TrpR: notes on a minibinder for the tyrosine and arginine face

A tyrosine is the most distinctive residue of this site on TrpR protein, the bacterial repressor that responds to tryptophan. It offers a broad aromatic ring with a hydroxyl group, so a binder can meet it with greasy side chains, polar ones or both. On one side of it lies a short loop with an isoleucine. Further along are small residues, a serine and an alanine, and then two arginines that bring positive charge. The binder was a 94-residue helical minibinder, and edits were tried on it one step at a time, always on the working design. The structures and the binding outcomes below were all computed; nothing here was measured.

Target sequence: MAKDHPTGKSGLYQAILRLETPEQCYRFFQDVCSYAELSAMEQRFDIAEMLADKRIYTEIMERTGASSAIISRVNRVLNNEGSVLRQMLDEDKTEQ

Starting binder sequence: SRREIRRIIDFLIDTFARAVRYGRANGASTDEVTDYVTNSVLRTFSGADPETVTEVLNEFFLLVDDDLLDALLAGEPDDDEVIADIRRRLAARF

Co-folded model of the target and the binder:
Amino acid sequence: MAKDHPTGKSGLYQAILRLETPEQCYRFFQDVCSYAELSAMEQRFDIAEMLADKRIYTEIMERTGASSAIISRVNRVLNNEGSVLRQMLDEDKTEQ
Amino acid sequence: SRREIRRIIDFLIDTFARAVRYGRANGASTDEVTDYVTNSVLRTFSGADPETVTEVLNEFFLLVDDDLLDALLAGEPDDDEVIADIRRRLAARF
């Protein structure tokens, strides 16, 4: 379990809020992440989308290459009360 | 079916109990136990309804988070009581 992380401790979050386009986001994260770190974040988001779409474990593993341990952790995040990621994914589905 | 769900749960819980005991003795990580249990269930129930298998696995890992698994691998809680509670709570969700 991660300890409480006060948002004021790092300028990172205010910097993220200044990003306006996907291209800016990608370049920003390329600057602050290794290739492996960025790929891992992208993979976790892809897993989250597939879980929200009710896809089965074997399909998620096949399409993303993720281990079942990673998939289970993403699923827990999506089921945490107040999950921002869950809220964002739910909003995308209702807008489509 | 309820009978199919029962079979998956019983296998999952028995496999988990053995994996925890073996992992404690051999220093397995939470990831290794999670992957072993999940893959054992997927292999054993490859002929079952995959949505049902996925749902049981998802509910199980909501009950067994990393903190609980770390504690079990460290040998701190009573395995028999904790695992019996997990079985009851998992069955109650179906």

The tyrosine is the target's Tyr57, the loop isoleucine is Ile56, the small residues are Ser68 and Ala69, and the arginines are Arg73 and Arg76. In the starting model, binder helix 2 lay over the small residues, with Asp31, Thr34, Asp35 and Thr38 facing them. Helix 3 ran from Pro50, near Ile56, past Tyr57 to Leu62, near Arg76 and Asn79. Just beyond it, Asp66 formed salt bridges with both arginines.

Step 1 was V64Q, in the loop after binder helix 3. Here V64Q was predicted to lower binding, and the working design stayed as it was. Val64 had made a hydrogen bond to the target's Arg76 through its backbone, not its side chain. With glutamine there, the model did not settle on a trustworthy placement, so the fate of that bond is unknown. The edit swapped a greasy side chain for a polar one, but the known contacts do not explain why that should matter.

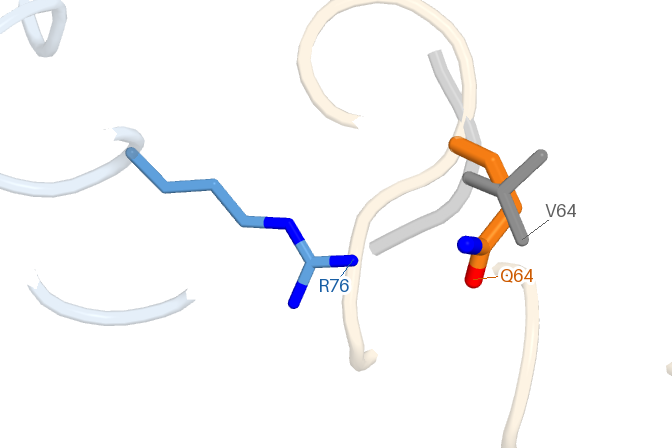
V64Q in close-up, with the old side chain in gray, the new one in orange and the target's Arg76 in blue. These views use one predicted model apiece and draw its polar contacts as dashes; the text counts only contacts that most of the models share.

Step 2 was T38R, on binder helix 2. Versus the working design, the T38R variant was predicted to bind far worse, and it was not kept. Thr38 is small and had rested against the target's Tyr57 and Ser68. No reliable pose came back for the arginine. A likely reason is size: a long, charged side chain is hard to fit where a threonine sat close against the target.

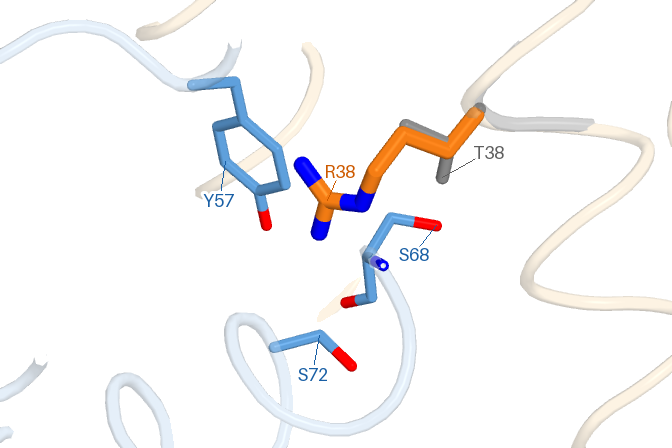
T38R laid onto the earlier design's pose, with the target's Tyr57, Ser68 and Ser72.

Step 3 was D35Q, one helical turn before Thr38. With D35Q in place, binding to the target was expected to fall far below that of the working design, which therefore carried on unchanged. The side chain of Asp35 had hydrogen-bonded to the backbone of the target's Ser68 and Ala69, and to the side chain of Ser68. Glutamine can also form hydrogen bonds, but it is longer and uncharged, and the model could not place it with confidence. The extra length may have upset a close-fitting set of bonds.

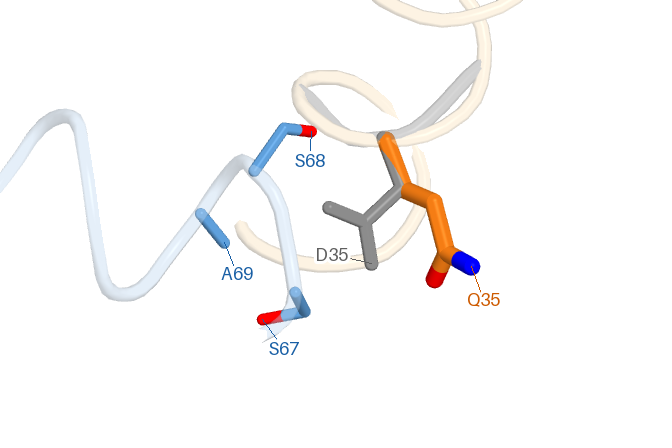
D35Q laid onto the earlier design's pose, with the target's Ser67, Ser68 and Ala69.

Step 4 joined two edits on binder helix 3, T54I and L62N. Here the pair was predicted to lower binding by a large margin, and neither edit was carried forward. Thr54 had sat against the target's Tyr57, while Leu62 had covered parts of Arg76 and Asn79. One edit made its position greasier and the other made its position more polar. The pose of the double variant was too uncertain to read, and because the two were made together, the predicted loss cannot be assigned to either.

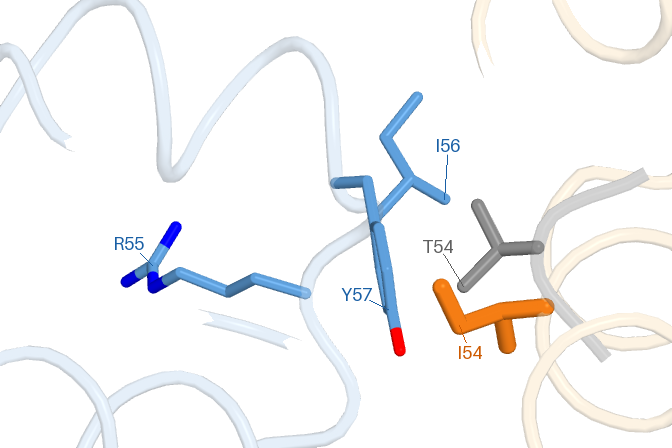
T54I in close-up, with the target's Arg55, Ile56 and Tyr57.

Step 5 was D66N, at the start of binder helix 4. Versus the working design, D66N was predicted to bind far worse, so the aspartate stayed. Asp66 had formed salt bridges with the target's Arg73 and Arg76. Asparagine is nearly the same size but carries no charge, and its placement was left unresolved. The likely reason is the missing negative charge opposite two arginines.

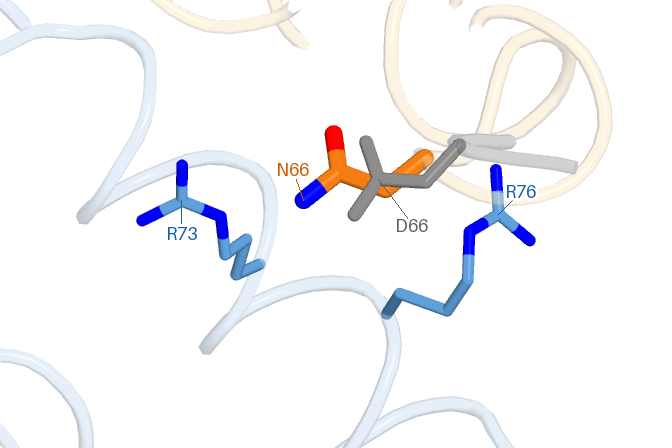
D66N in close-up, with the target's Arg73 and Arg76.

Step 6 paired D35N on binder helix 2 with D66H on helix 4. Once both were in, binding was expected to decrease relative to the working design, and both were dropped. The starting contacts were those already described: Asp35 bonded to Ser68 and Ala69, and Asp66 bridged the two arginines. Neither new residue had a dependable position in the model. Each edit removed a negative charge, so this step alone does not show which one mattered.

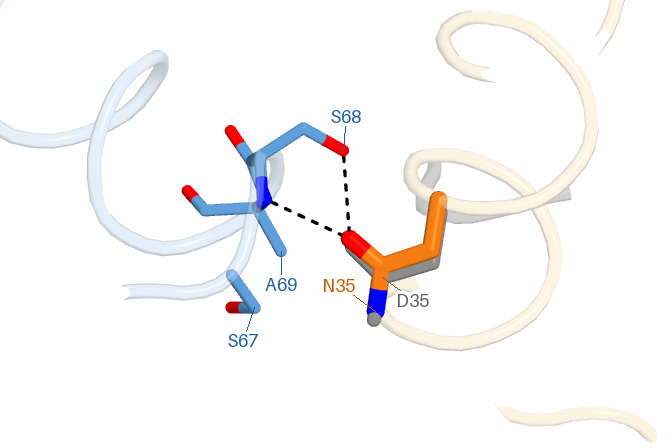
D35N in close-up, with the target's Ser67, Ser68 and Ala69.

Step 7 was L42A, near the far end of binder helix 2. Here L42A was predicted to lower binding greatly, and Leu42 remained. This is a large effect for a residue that had only grazed the target's Thr58 and Met61. The alanine variant gave no pose worth trusting. Alanine is much smaller and offers less greasy surface, which may be part of the reason, but the slight contacts seen beforehand do not account for the size of the drop.

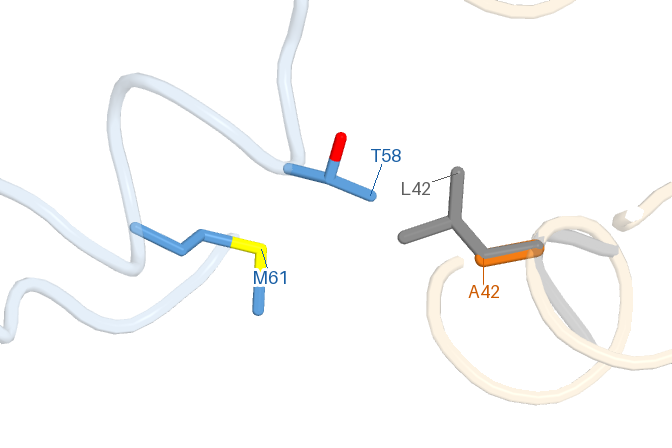
L42A laid onto the earlier design's pose, with the target's Thr58 and Met61.

Step 8 combined F61W on binder helix 3 with E81A on helix 5. Versus the working design, this pair was predicted to bind better, and both edits were carried forward. Trp61 kept what Phe61 had: packing against the target's Ser72, and a hydrogen bond from its backbone to Arg76. Position 81 had no steady contact with the target before or after. Nearby, Asn58 stopped packing against the target's Asn75. The listed contacts therefore do not explain the predicted gain, and the two edits were not separated.

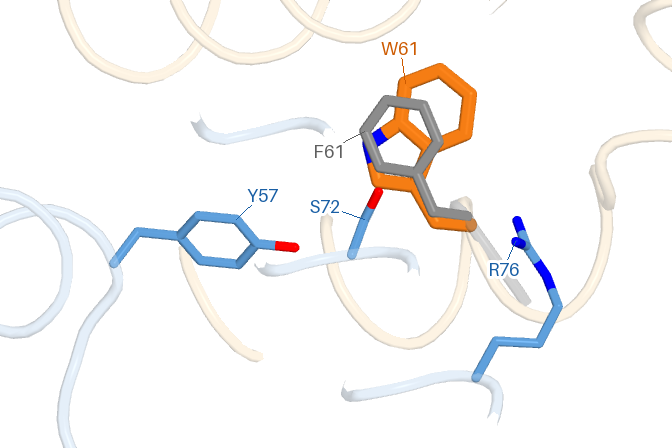
F61W in close-up, with the target's Tyr57, Ser72 and Arg76.

Step 9 put D31E and L42Q together, both on binder helix 2. With the two in place, binding was expected to drop far below that of the working design, and neither was kept. Asp31 had packed on the target's Ala69 and formed a salt bridge with Arg73. Leu42, in the working design of that point, lay against Tyr57 and Thr58. Glutamate keeps the charge but is longer, while glutamine puts a polar group where a greasy one had been. The model gave no firm position for either, and the blame cannot be divided.

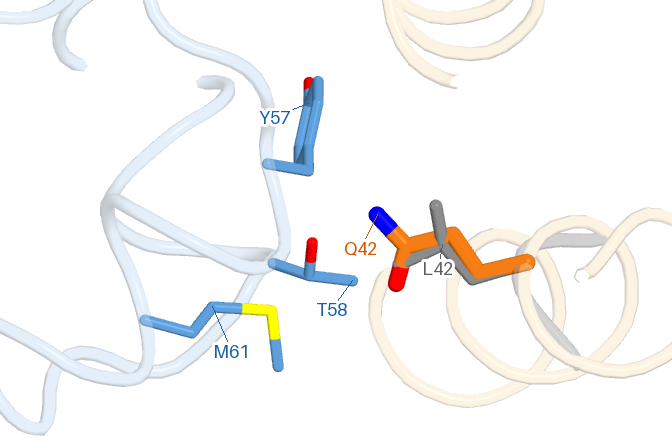
L42Q laid onto the earlier design's pose, with the target's Tyr57, Thr58 and Met61.

Step 10 was D35N, this time alone. Here D35N was predicted to keep binding about steady, and the working design was left with its aspartate. Asn35 still hydrogen-bonded to the side chain of the target's Ser68 and to the backbone of Ala69, though the bond to the backbone of Ser68 was gone. Asparagine is close to aspartate in size and can still form hydrogen bonds, which probably explains why so little changed. The result also makes D66H the likelier source of the loss predicted in step 6, with the caution that the working design had changed in between.

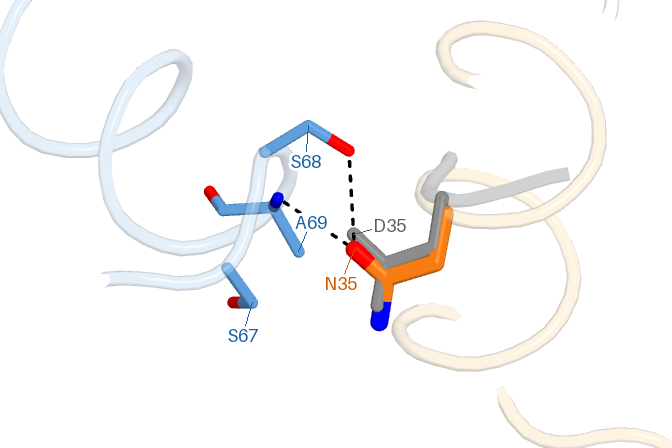
D35N in close-up, with the target's Ser67, Ser68 and Ala69.

Step 11 was S29T, in the loop before binder helix 2. Versus the working design, S29T was predicted to bind about equally well, and it was not carried forward. Neither the serine nor the threonine had a steady contact with the target. The change is also mild, adding one methyl group and keeping the hydroxyl, so a flat result fits.

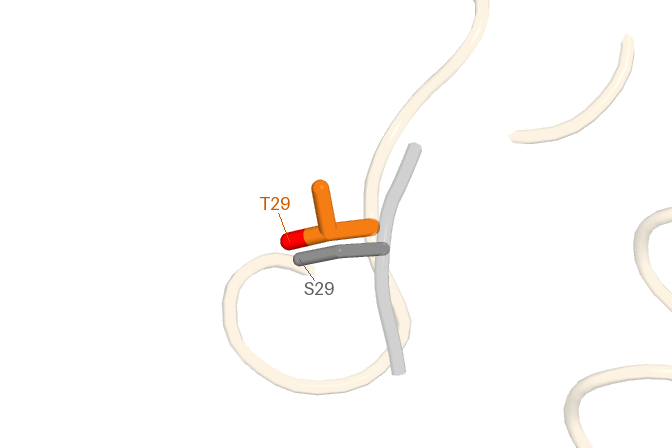
S29T in close-up, with no target residue near enough to be drawn.

Step 12 was N58L, in the middle of binder helix 3. With N58L, binding was expected to increase greatly relative to the working design, and the leucine was carried forward. Asn58 had made a hydrogen bond to the target's Tyr57. Leu58 gave that up and instead packed on Leu51, Tyr57 and Asn75. The likely reason is that a greasy side chain suits a spot between a leucine and an aromatic ring better than a polar one does.

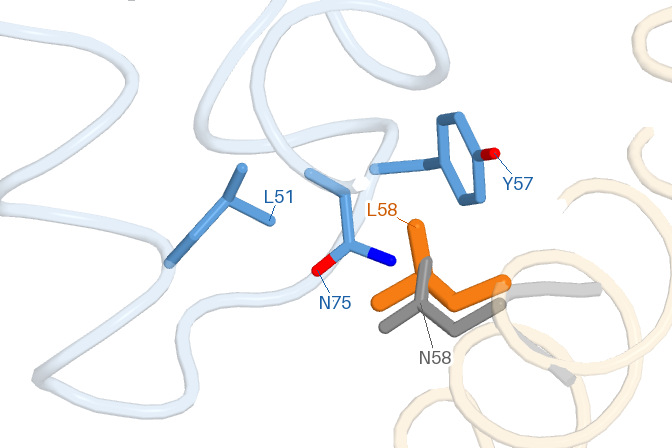
N58L in close-up, with the target's Leu51, Tyr57 and Asn75.

Step 13 joined L62Q, at the end of binder helix 3, with D65Y in the loop that follows. Here the pair was predicted to lower binding, and the working design kept Leu62 and Asp65. Gln62 still packed on the target's Arg76 and swapped its packing on Asn79 for a hydrogen bond. Tyr65 made only slight contact with Arg76, where Asp65 had packed against it. The second edit also removed a negative charge close to an arginine, which may have contributed, but the two effects cannot be told apart.

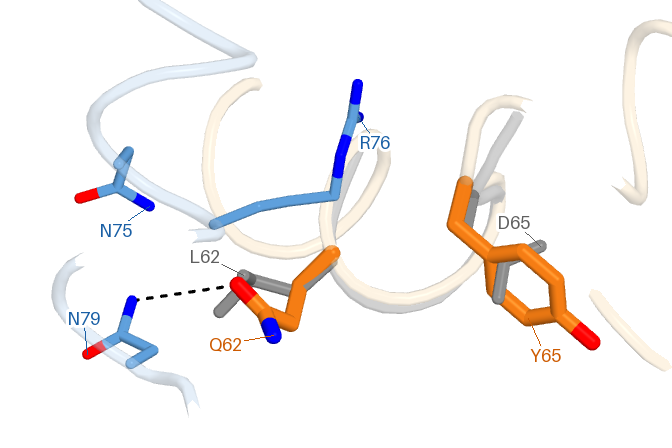
L62Q and D65Y in close-up, with the target's Asn75, Arg76 and Asn79.

Step 14 paired T30D, near the start of binder helix 2, with T54V on helix 3. Versus the working design, the double variant was predicted to bind far worse, and both edits were dropped. Thr30 had come only lightly into contact with the target's Arg73. Thr54 had packed on Ile56 and Tyr57, and its side chain had hydrogen-bonded to the backbone of Tyr57. Valine is similar in size to threonine but lacks the hydroxyl, so it cannot make that bond. This may be part of the loss, though no clear pose emerged and T30D was never tested alone.

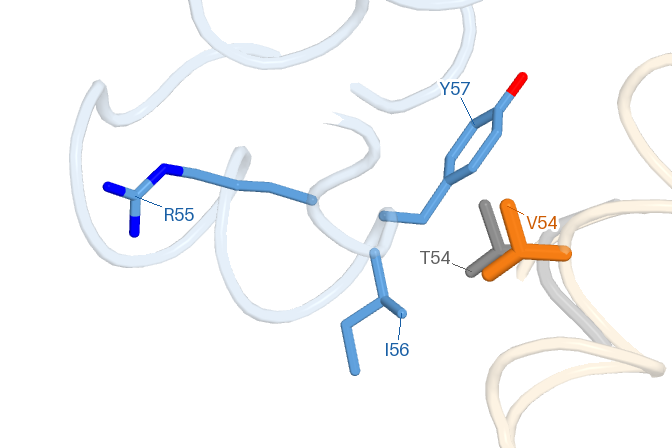
T54V in close-up, with the target's Arg55, Ile56 and Tyr57.

Step 15 was L58Q, at the position changed in step 12. With glutamine there, binding was expected to decrease relative to the working design, and Leu58 stayed. Of the leucine's three partners, the glutamine still packed only on the target's Asn75, losing Leu51 and Tyr57. That agrees with the earlier inference that this spot favors a greasy side chain over a polar one.

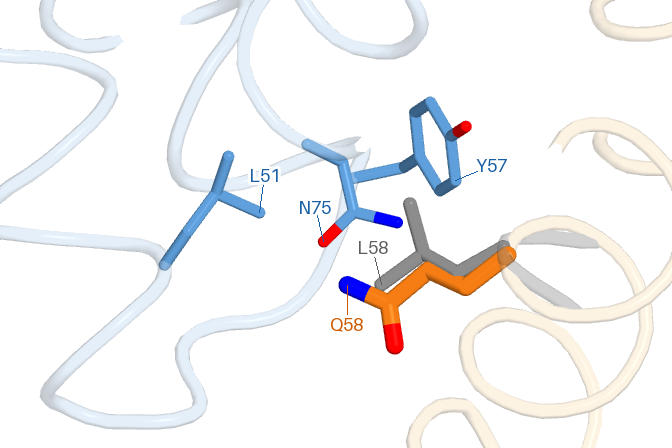
L58Q in close-up, with the target's Leu51, Tyr57 and Asn75.

Step 16 was L57F, the neighboring residue on binder helix 3. Here L57F was predicted to lower binding by a large margin, and it was not kept. Phe57 still packed on the target's Tyr57, just as Leu57 had, but the binder's Leu42 lost its own packing on that tyrosine. The bulkier ring may have crowded Leu42 out, so that one contact was held at the expense of another.

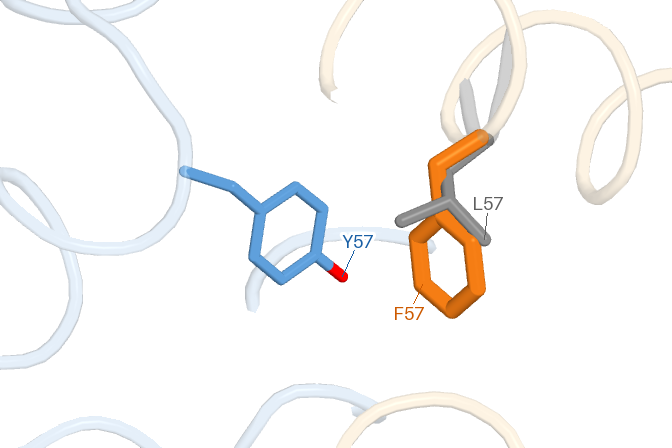
L57F in close-up, with the target's Tyr57.

Step 17 was L42I, back on binder helix 2. Versus the working design, L42I was predicted to bind about equally well, and Leu42 was retained. Ile42 kept its packing on the target's Tyr57 but lost Thr58. Isoleucine is as greasy as leucine and much the same size, which probably explains the small effect.

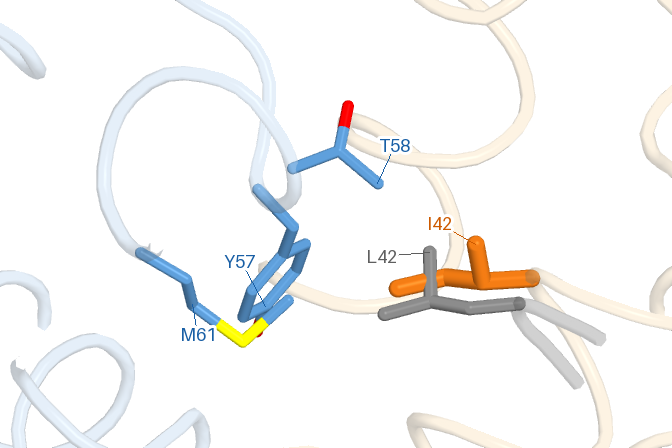
L42I in close-up, with the target's Tyr57, Thr58 and Met61.

The best design overall was therefore the one that came out of step 12, carrying F61W, E81A and N58L. It was predicted to bind far better than the starting design, with a confidently modelled interface.

Final binder sequence: SRREIRRIIDFLIDTFARAVRYGRANGASTDEVTDYVTNSVLRTFSGADPETVTEVLLEFWLLVDDDLLDALLAGEPDDDAVIADIRRRLAARF

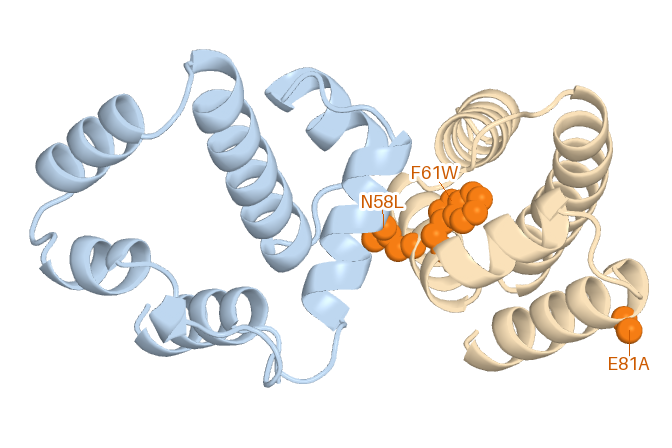
The whole final complex, with the target in pale blue, the binder in pale orange and the side chains that differ from the start as orange spheres.

What the predictions favor for this target is a greasy center with acids around it. Around Tyr57, binder positions 42, 57 and 58 want greasy side chains of moderate size. Leucine served at all three and isoleucine did equally well at 42, while alanine at 42, phenylalanine at 57, and asparagine or glutamine at 58 were all predicted to be weaker. Position 54, beside Ile56 and Tyr57, seems to want threonine, which can both pack and hydrogen-bond, but isoleucine and valine were each tried there only alongside another edit.

Over Ser68 and Ala69, position 35 wants a short side chain that can hydrogen-bond: aspartate or asparagine, not glutamine. Position 38 wants something small, and arginine is best avoided. Facing Arg73 and Arg76, position 66 wants a negative charge, since asparagine was predicted to be far worse. Aspartate is also the safe choice at 31 and 65, and leucine at 62, although the alternatives there were tested only in pairs. Tryptophan at 61 came in with a predicted gain that it shares with E81A, so its own part remains open. Valine is worth keeping at 64, even though the contacts do not say why.